Substitutions in a nanobody against a KOW domain-containing protein

The target is a KOW domain-containing protein.

Target sequence: MKNMAIANLKDGDDCKVIGGTHAGKCGKVRDINTSKTGHITITVVQENGDRFKTLGKNVVVIPQENP

Starting nanobody, numbered sequentially: QVQLVESGGGLVQPGGSLRLSCAASGFSIATDTNYILGWFRQAPGQGLEAVAAILLDDGSIYYADSVKGRFTISRDNSKNTLYLQMNSLRAEDTAVYYCAAIDQASLNLLSYSYYWGQGTLVTVSS

The predicted pose of the binder on its target:
Amino acid sequence: MKNMAIANLKDGDDCKVIGGTHAGKCGKVRDINTSKTGHITITVVQENGDRFKTLGKNVVVIPQENP
Amino acid sequence: QVQLVESGGGLVQPGGSLRLSCAASGFSIATDTNYILGWFRQAPGQGLEAVAAILLDDGSIYYADSVKGRFTISRDNSKNTLYLQMNSLRAEDTAVYYCAAIDQASLNLLSYSYYWGQGTLVTVSS
Repeated sequence: MKNMAIANLKDGDDCKVIGGTHAGKCGKVRDINTSKTGHITITVVQENGDRFKTLGKNVVVIPQENP
Repeated sequence: QVQLVESGGGLVQPGGSLRLSCAASGFSIATDTNYILGWFRQAPGQGLEAVAAILLDDGSIYYADSVKGRFTISRDNSKNTLYLQMNSLRAEDTAVYYCAAIDQASLNLLSYSYYWGQGTLVTVSS
């Protein structure tokens, strides 16, 4: 139990893309939606303002807090 | 209950190699494809960095740019174990390395379950 956490995918979260054609990119989570086939999709907004869509399964929300 | 136990860390000179192991229990690396398995690291005073990961649903593999060509993630399904082979180690690779499992079964509810081990220290120093 100690080594477990539940996280939510929320608008405004910082995320890291680890799958798909945009792997390696990071940014803010926007536009959380469900495709016609039932998959979660998001828009990732990079610091420079560039945007791209990806599947929710391709991203992780990594804690940004540092002691 | 999901558990992850890392081993293989230690002190090594620059240019050296180490192999980290992560023994998993509570789920099957071979069949539970709702998981992402990966290695994260945390250097002193820094946040967590994703080092390498496998998305079990399609087998795709991610590496951070800082480790590409030097580190190799792999797994042994019969031992339910994830590995990280680290070659050509540099001082900046010094960190605590965590094995992580991210359960995406509830992603349609916008939820992830994160599991990680206690970490294994890798020190790269002359």

All structures and outcomes here come from computational prediction, not from measurement.

Q: In the starting template, binder Y62 in CDR2 hydrogen-bonds to target K16 and touches I18, while binder Y114 in CDR3 touches target A7 and hydrogen-bonds to the V61 backbone. What do Y62→W and Y114→M do together?

A: They are predicted to be deleterious, so the template stays. The tryptophan reaches target G24 and the methionine meets target P63, but both hydrogen bonds vanish from these positions. The missing tyrosine hydroxyls may explain the loss, though either substitution could be responsible.

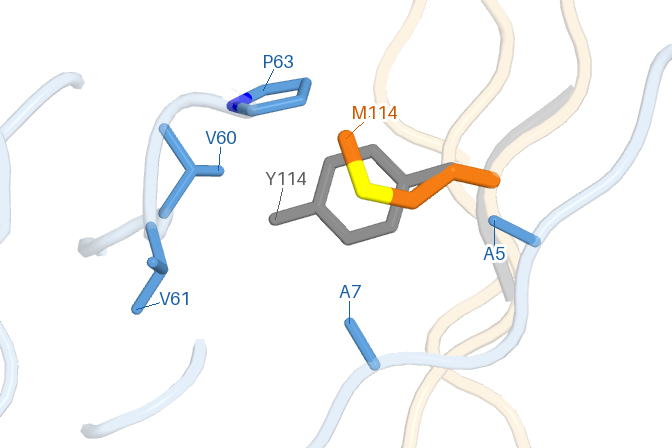
Y114→M near target A5, A7, V61 and P63, with the old side chain gray, the new one orange and target residues blue. Dashes in these pictures mark polar contacts in a single prediction; the text counts only contacts that most of the models share.

Q: Binder Q104 lies against target K57 and hydrogen-bonds to its backbone, and binder Y112 bonds to the backbone of target G56 and V59. How do Q104→L and Y112→Q fare?

A: The pair is predicted to be neutral and is not adopted. The leucine touches target K57 without the hydrogen bond, and the glutamine bonds to the backbone of target V59 and V61. Both may be harmless, or their effects may cancel.

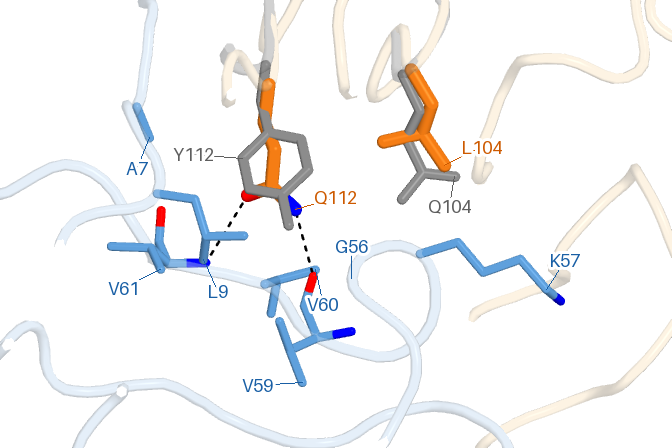
Q104→L and Y112→Q near target G56, K57, V59 and V61.

Q: Binder S111 only grazes target I6, A7 and N8, while its neighbor Y112 pairs its main chain with target A7 and reaches G56 and V59. What follows from S111→D with Y112→R?

A: A large predicted loss follows. The variant cannot be placed reliably on the target, so its contacts offer no explanation.

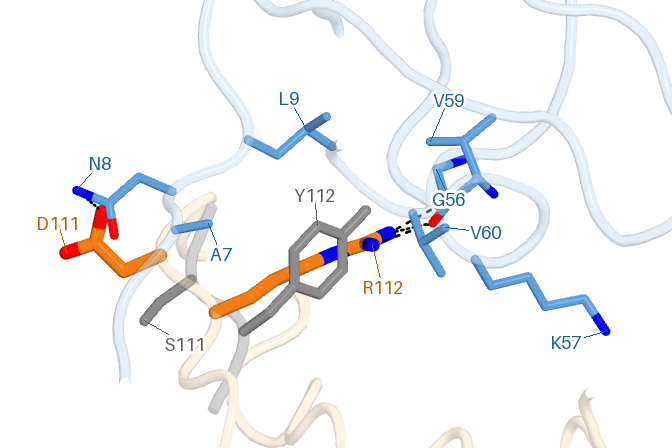
S111→D and Y112→R near target A7, N8, G56 and V59.

Q: Binder L107 in CDR3 nestles against target I40, G56 and K57. What happens with L107→E?

A: Predicted binding is greatly reduced. The glutamate finds no stable partner, despite the positive charge of target K57, although binder S111 gains a hydrogen bond to target N8. A carboxylate is probably a poor replacement for hydrocarbon beside target I40.

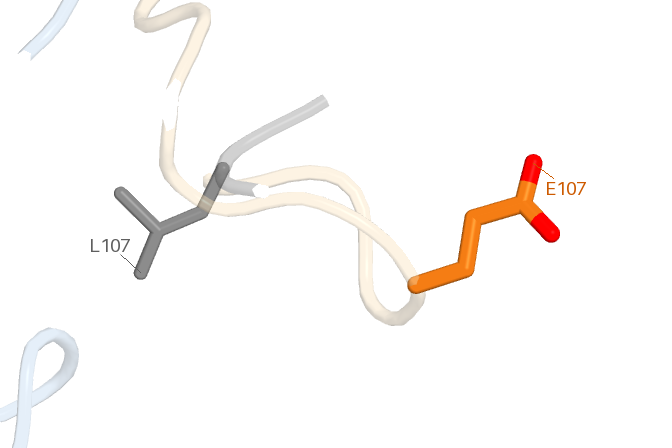
L107→E, with the template overlaid on the variant's pose.

Q: Binder Q104 contacts target K57, and binder S113 in CDR3 skims target A5 and I6. What about Q104→R with S113→F?

A: This variant is predicted to be beneficial and becomes the template. The phenylalanine rests on target I6, and the arginine keeps the backbone hydrogen bond to target K57, though it brings like charges together. Binder S111 also bonds to target N8, and binder L48 meets target N66. Added hydrophobic contact plausibly helps, but this pair does not separate the two substitutions.

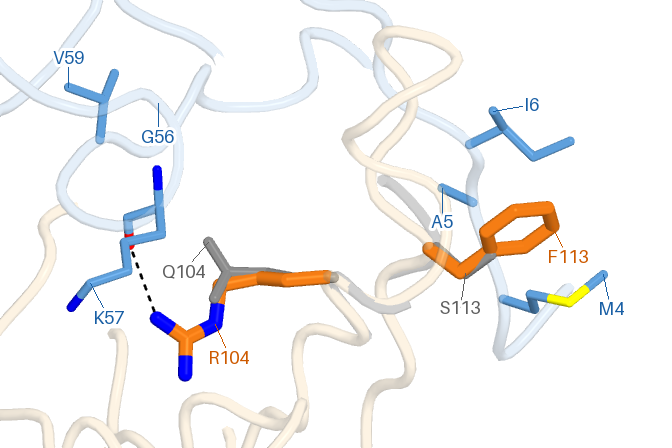
Q104→R and S113→F near target M4, I6 and K57.

Q: Binder R104 now lies along target K57 and bonds to its backbone. What does R104→L do?

A: Predicted binding is improved, and the template now carries L104 and F113. The leucine gives up the hydrogen bond but still touches target K57, and binder Y112 gains contact with target A7. Leucine likely suits the hydrocarbon stem of the lysine while removing the repulsion between positive charges.

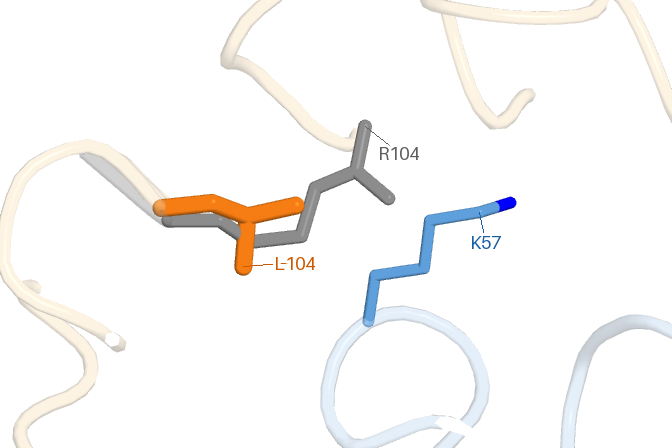
R104→L beside target K57.

Q: Binder L107 still meets target I40, G56 and K57. How does L107→Y compare?

A: It is far inferior by the score. The tyrosine touches target I40 and K57 but not G56. Binder D58 loses its salt bridge to target K57, and binder framework residues F40 and L48 leave target I62, suggesting that the larger ring shifts the whole nanobody.

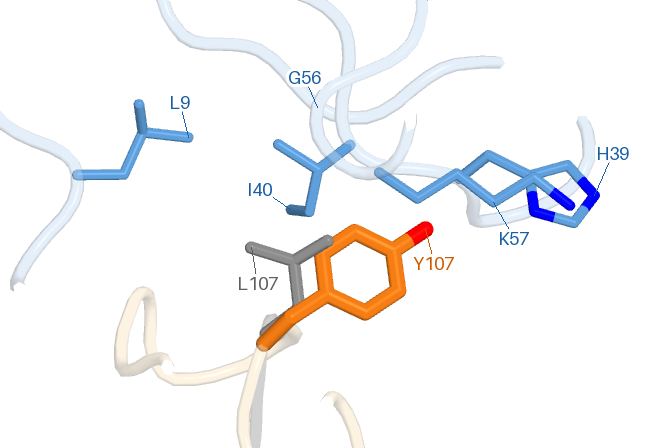
L107→Y near target I40, G56 and K57.

Q: Binder L104 touches target K57, while binder Y112 sits against target A7 and L9 and bonds to the G56 backbone. What comes of L104→W with Y112→I?

A: The combination is predicted to be severely damaging. The tryptophan still meets target K57, but the isoleucine retains only the main-chain bond to target A7, and framework contacts with target I62 disappear. A short, branched side chain may lack the reach of tyrosine, though the bulk of tryptophan could also contribute.

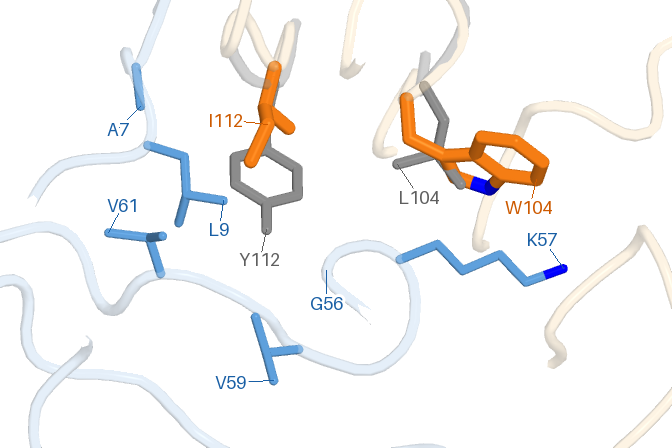
L104→W and Y112→I near target A7, L9, G56 and K57.

Q: Binder L110 in CDR3 sits among target L9, I32 and I40, sharing a main-chain hydrogen bond with the first. What is the effect of L110→K?

A: The predicted loss is large. The main-chain bond survives, but the lysine side chain touches only target I32. This hydrophobic cluster probably needs leucine's branched shape and offers little to a charged amine.

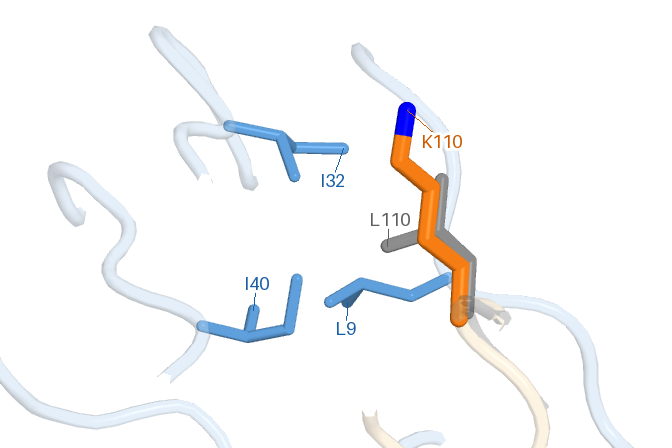
L110→K near target L9, I32 and I40.

Q: Binder Y112 engages target A7, L9 and G56. What does Y112→R do alone?

A: It is predicted to be strongly deleterious. The arginine bonds to the backbone of target A7, G56 and V59, but no longer lies against A7 and L9, and binder L107 parts from target I40 and G56. Hydrogen bonds apparently cannot compensate for a long, charged side chain that disturbs nearby packing.

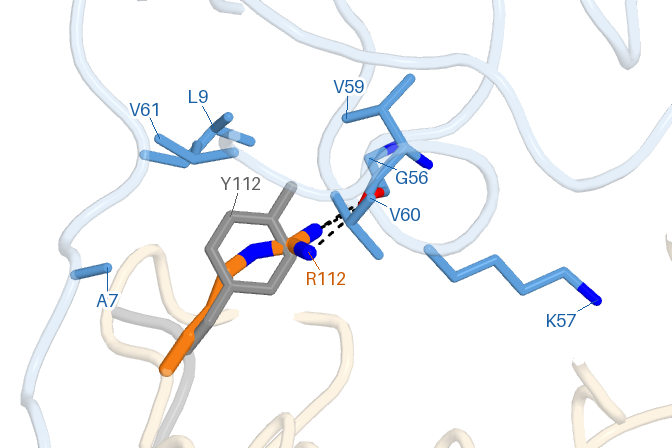
Y112→R near target A7, L9, G56 and V59.

Q: Binder Y62 leans on target K16 and I18, and binder I102 in CDR3 only brushes target V60. How do Y62→L and I102→L turn out?

A: Predicted binding is sharply reduced. No dependable model of the complex emerges, so the cause and the share of each substitution remain open.

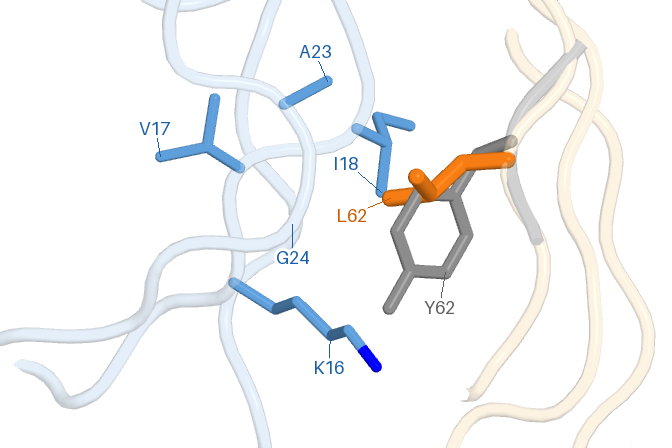
Y62→L near target K16, I18 and G24.

Q: Binder Y114 now touches target A5, A7 and P63 and bonds to the backbone of target A5 and V61. What happens with Y114→R?

A: The variant is much inferior by the score. The arginine keeps both hydrogen bonds and the contact with target A7, but stops packing against target A5 and P63. Binder F40 also leaves target I62, and binder F113 leaves target M4. A flat ring seems to span this site better than a flexible chain.

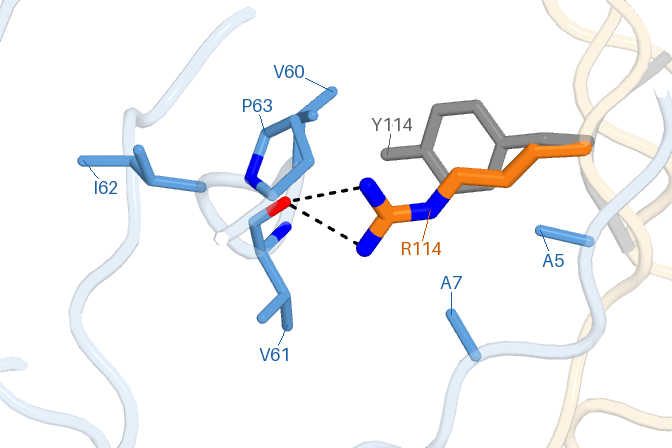
Y114→R near target A5, A7, V61 and P63.

Q: Binder Y114 bridges target A5 and P63, and binder Y115 rests on target M4. What do Y114→Q and Y115→Q bring?

A: They bring a large predicted loss. Binder Q115 still touches target M4, and binder Q114 keeps the hydrogen bonds but none of the ring's packing. Binder L110 also pulls away from target L9 and I32. Reduced nonpolar contact is a likely cause, though neither substitution is isolated.

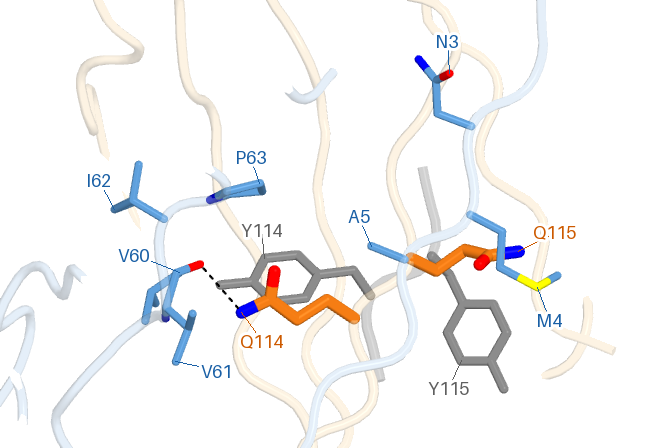
Y114→Q and Y115→Q near target M4, A5, V61 and P63.

Q: What if Y114→V puts a small hydrophobic side chain where the tyrosine meets target A5, A7, V61 and P63?

A: This is predicted to be highly damaging. The valine holds only the main-chain bond to target A5, and binder F40 and L48 lose target I62. Valine is presumably too short to span the site.

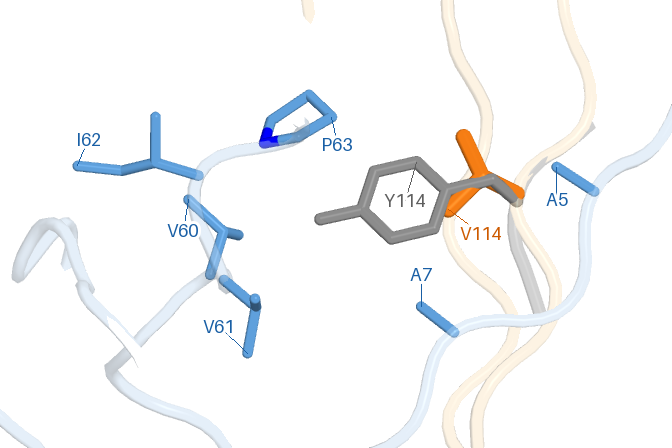
Y114→V near target A5, A7, V61 and P63.

Q: And how does Y114→M fare alone, offering a longer hydrophobic side chain to those same target residues?

A: Predicted binding is again greatly reduced. The methionine likewise keeps just the main-chain bond to target A5. Taken together, the variants here suggest that the site favors tyrosine's combination of a broad ring and a hydrogen-bonding tip.

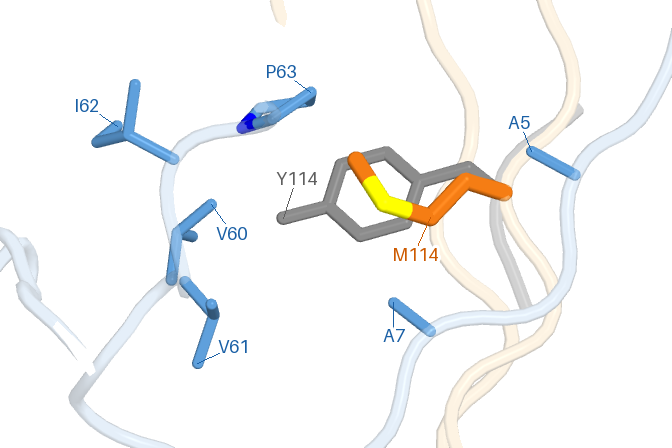
Y114→M near target A5, A7, V61 and P63.

Q: Binder S111 hydrogen-bonds to target N8, and binder F113 covers target M4 and I6. What results from S111→D with F113→S?

A: The pair is predicted to be deleterious, and the template stands. The aspartate keeps the bond to target N8 and touches I6, while the serine makes only glancing contact with target A5 and I6. Losing the aromatic cover is a plausible cause, but a cost from the new charge cannot be excluded.

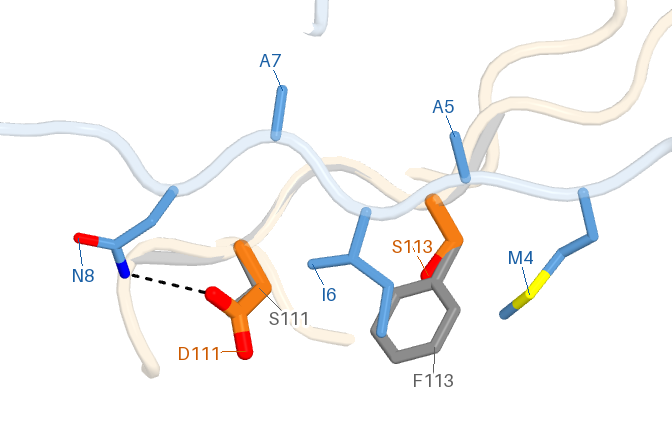
S111→D and F113→S near target M4, I6 and N8.

The best design overall carries Q104→L and S113→F. It is far superior to the starting nanobody by the score, and its interface is predicted with confidence.

Final sequence: QVQLVESGGGLVQPGGSLRLSCAASGFSIATDTNYILGWFRQAPGQGLEAVAAILLDDGSIYYADSVKGRFTISRDNSKNTLYLQMNSLRAEDTAVYYCAAIDLASLNLLSYFYYWGQGTLVTVSS

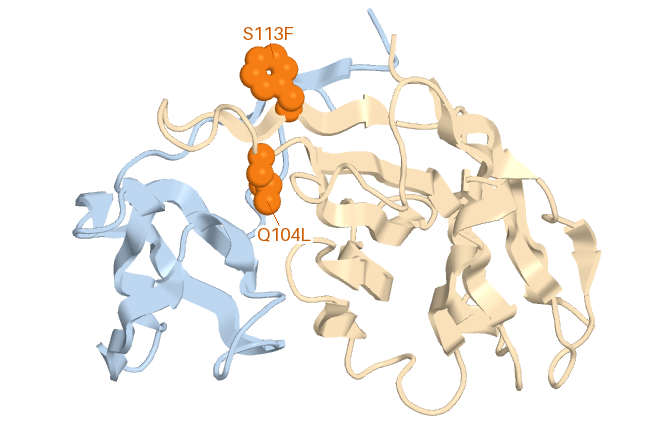
The final complex, with the target pale blue, the binder pale orange and the substituted side chains L104 and F113 as orange spheres.

The predictions favor a binder whose main chain at L110, Y112, Y114 and W116 pairs with target L9, A7, A5 and N3, respectively. Such bonds persist in several much poorer variants, so side chains appear to decide the fit. Leucine is favored at binder 107 and 110, around the hydrophobic patch of target L9, I32 and I40, and at binder 104, beside target K57, which also forms salt bridges with binder D57 and D58. Tyrosine is favored at binder 114 and serves well at 112, where glutamine is tolerated alongside Q104→L. Phenylalanine at binder 113 appears to suit target M4 and I6, and tyrosine at binder 62 to suit target K16 and I18, although both positions are varied only in pairs.

The predictions argue against glutamate at binder 107, positive charge at 104, 110 or 112, a bulky ring at 107, and trading the tyrosine at 114 for a smaller or more flexible side chain.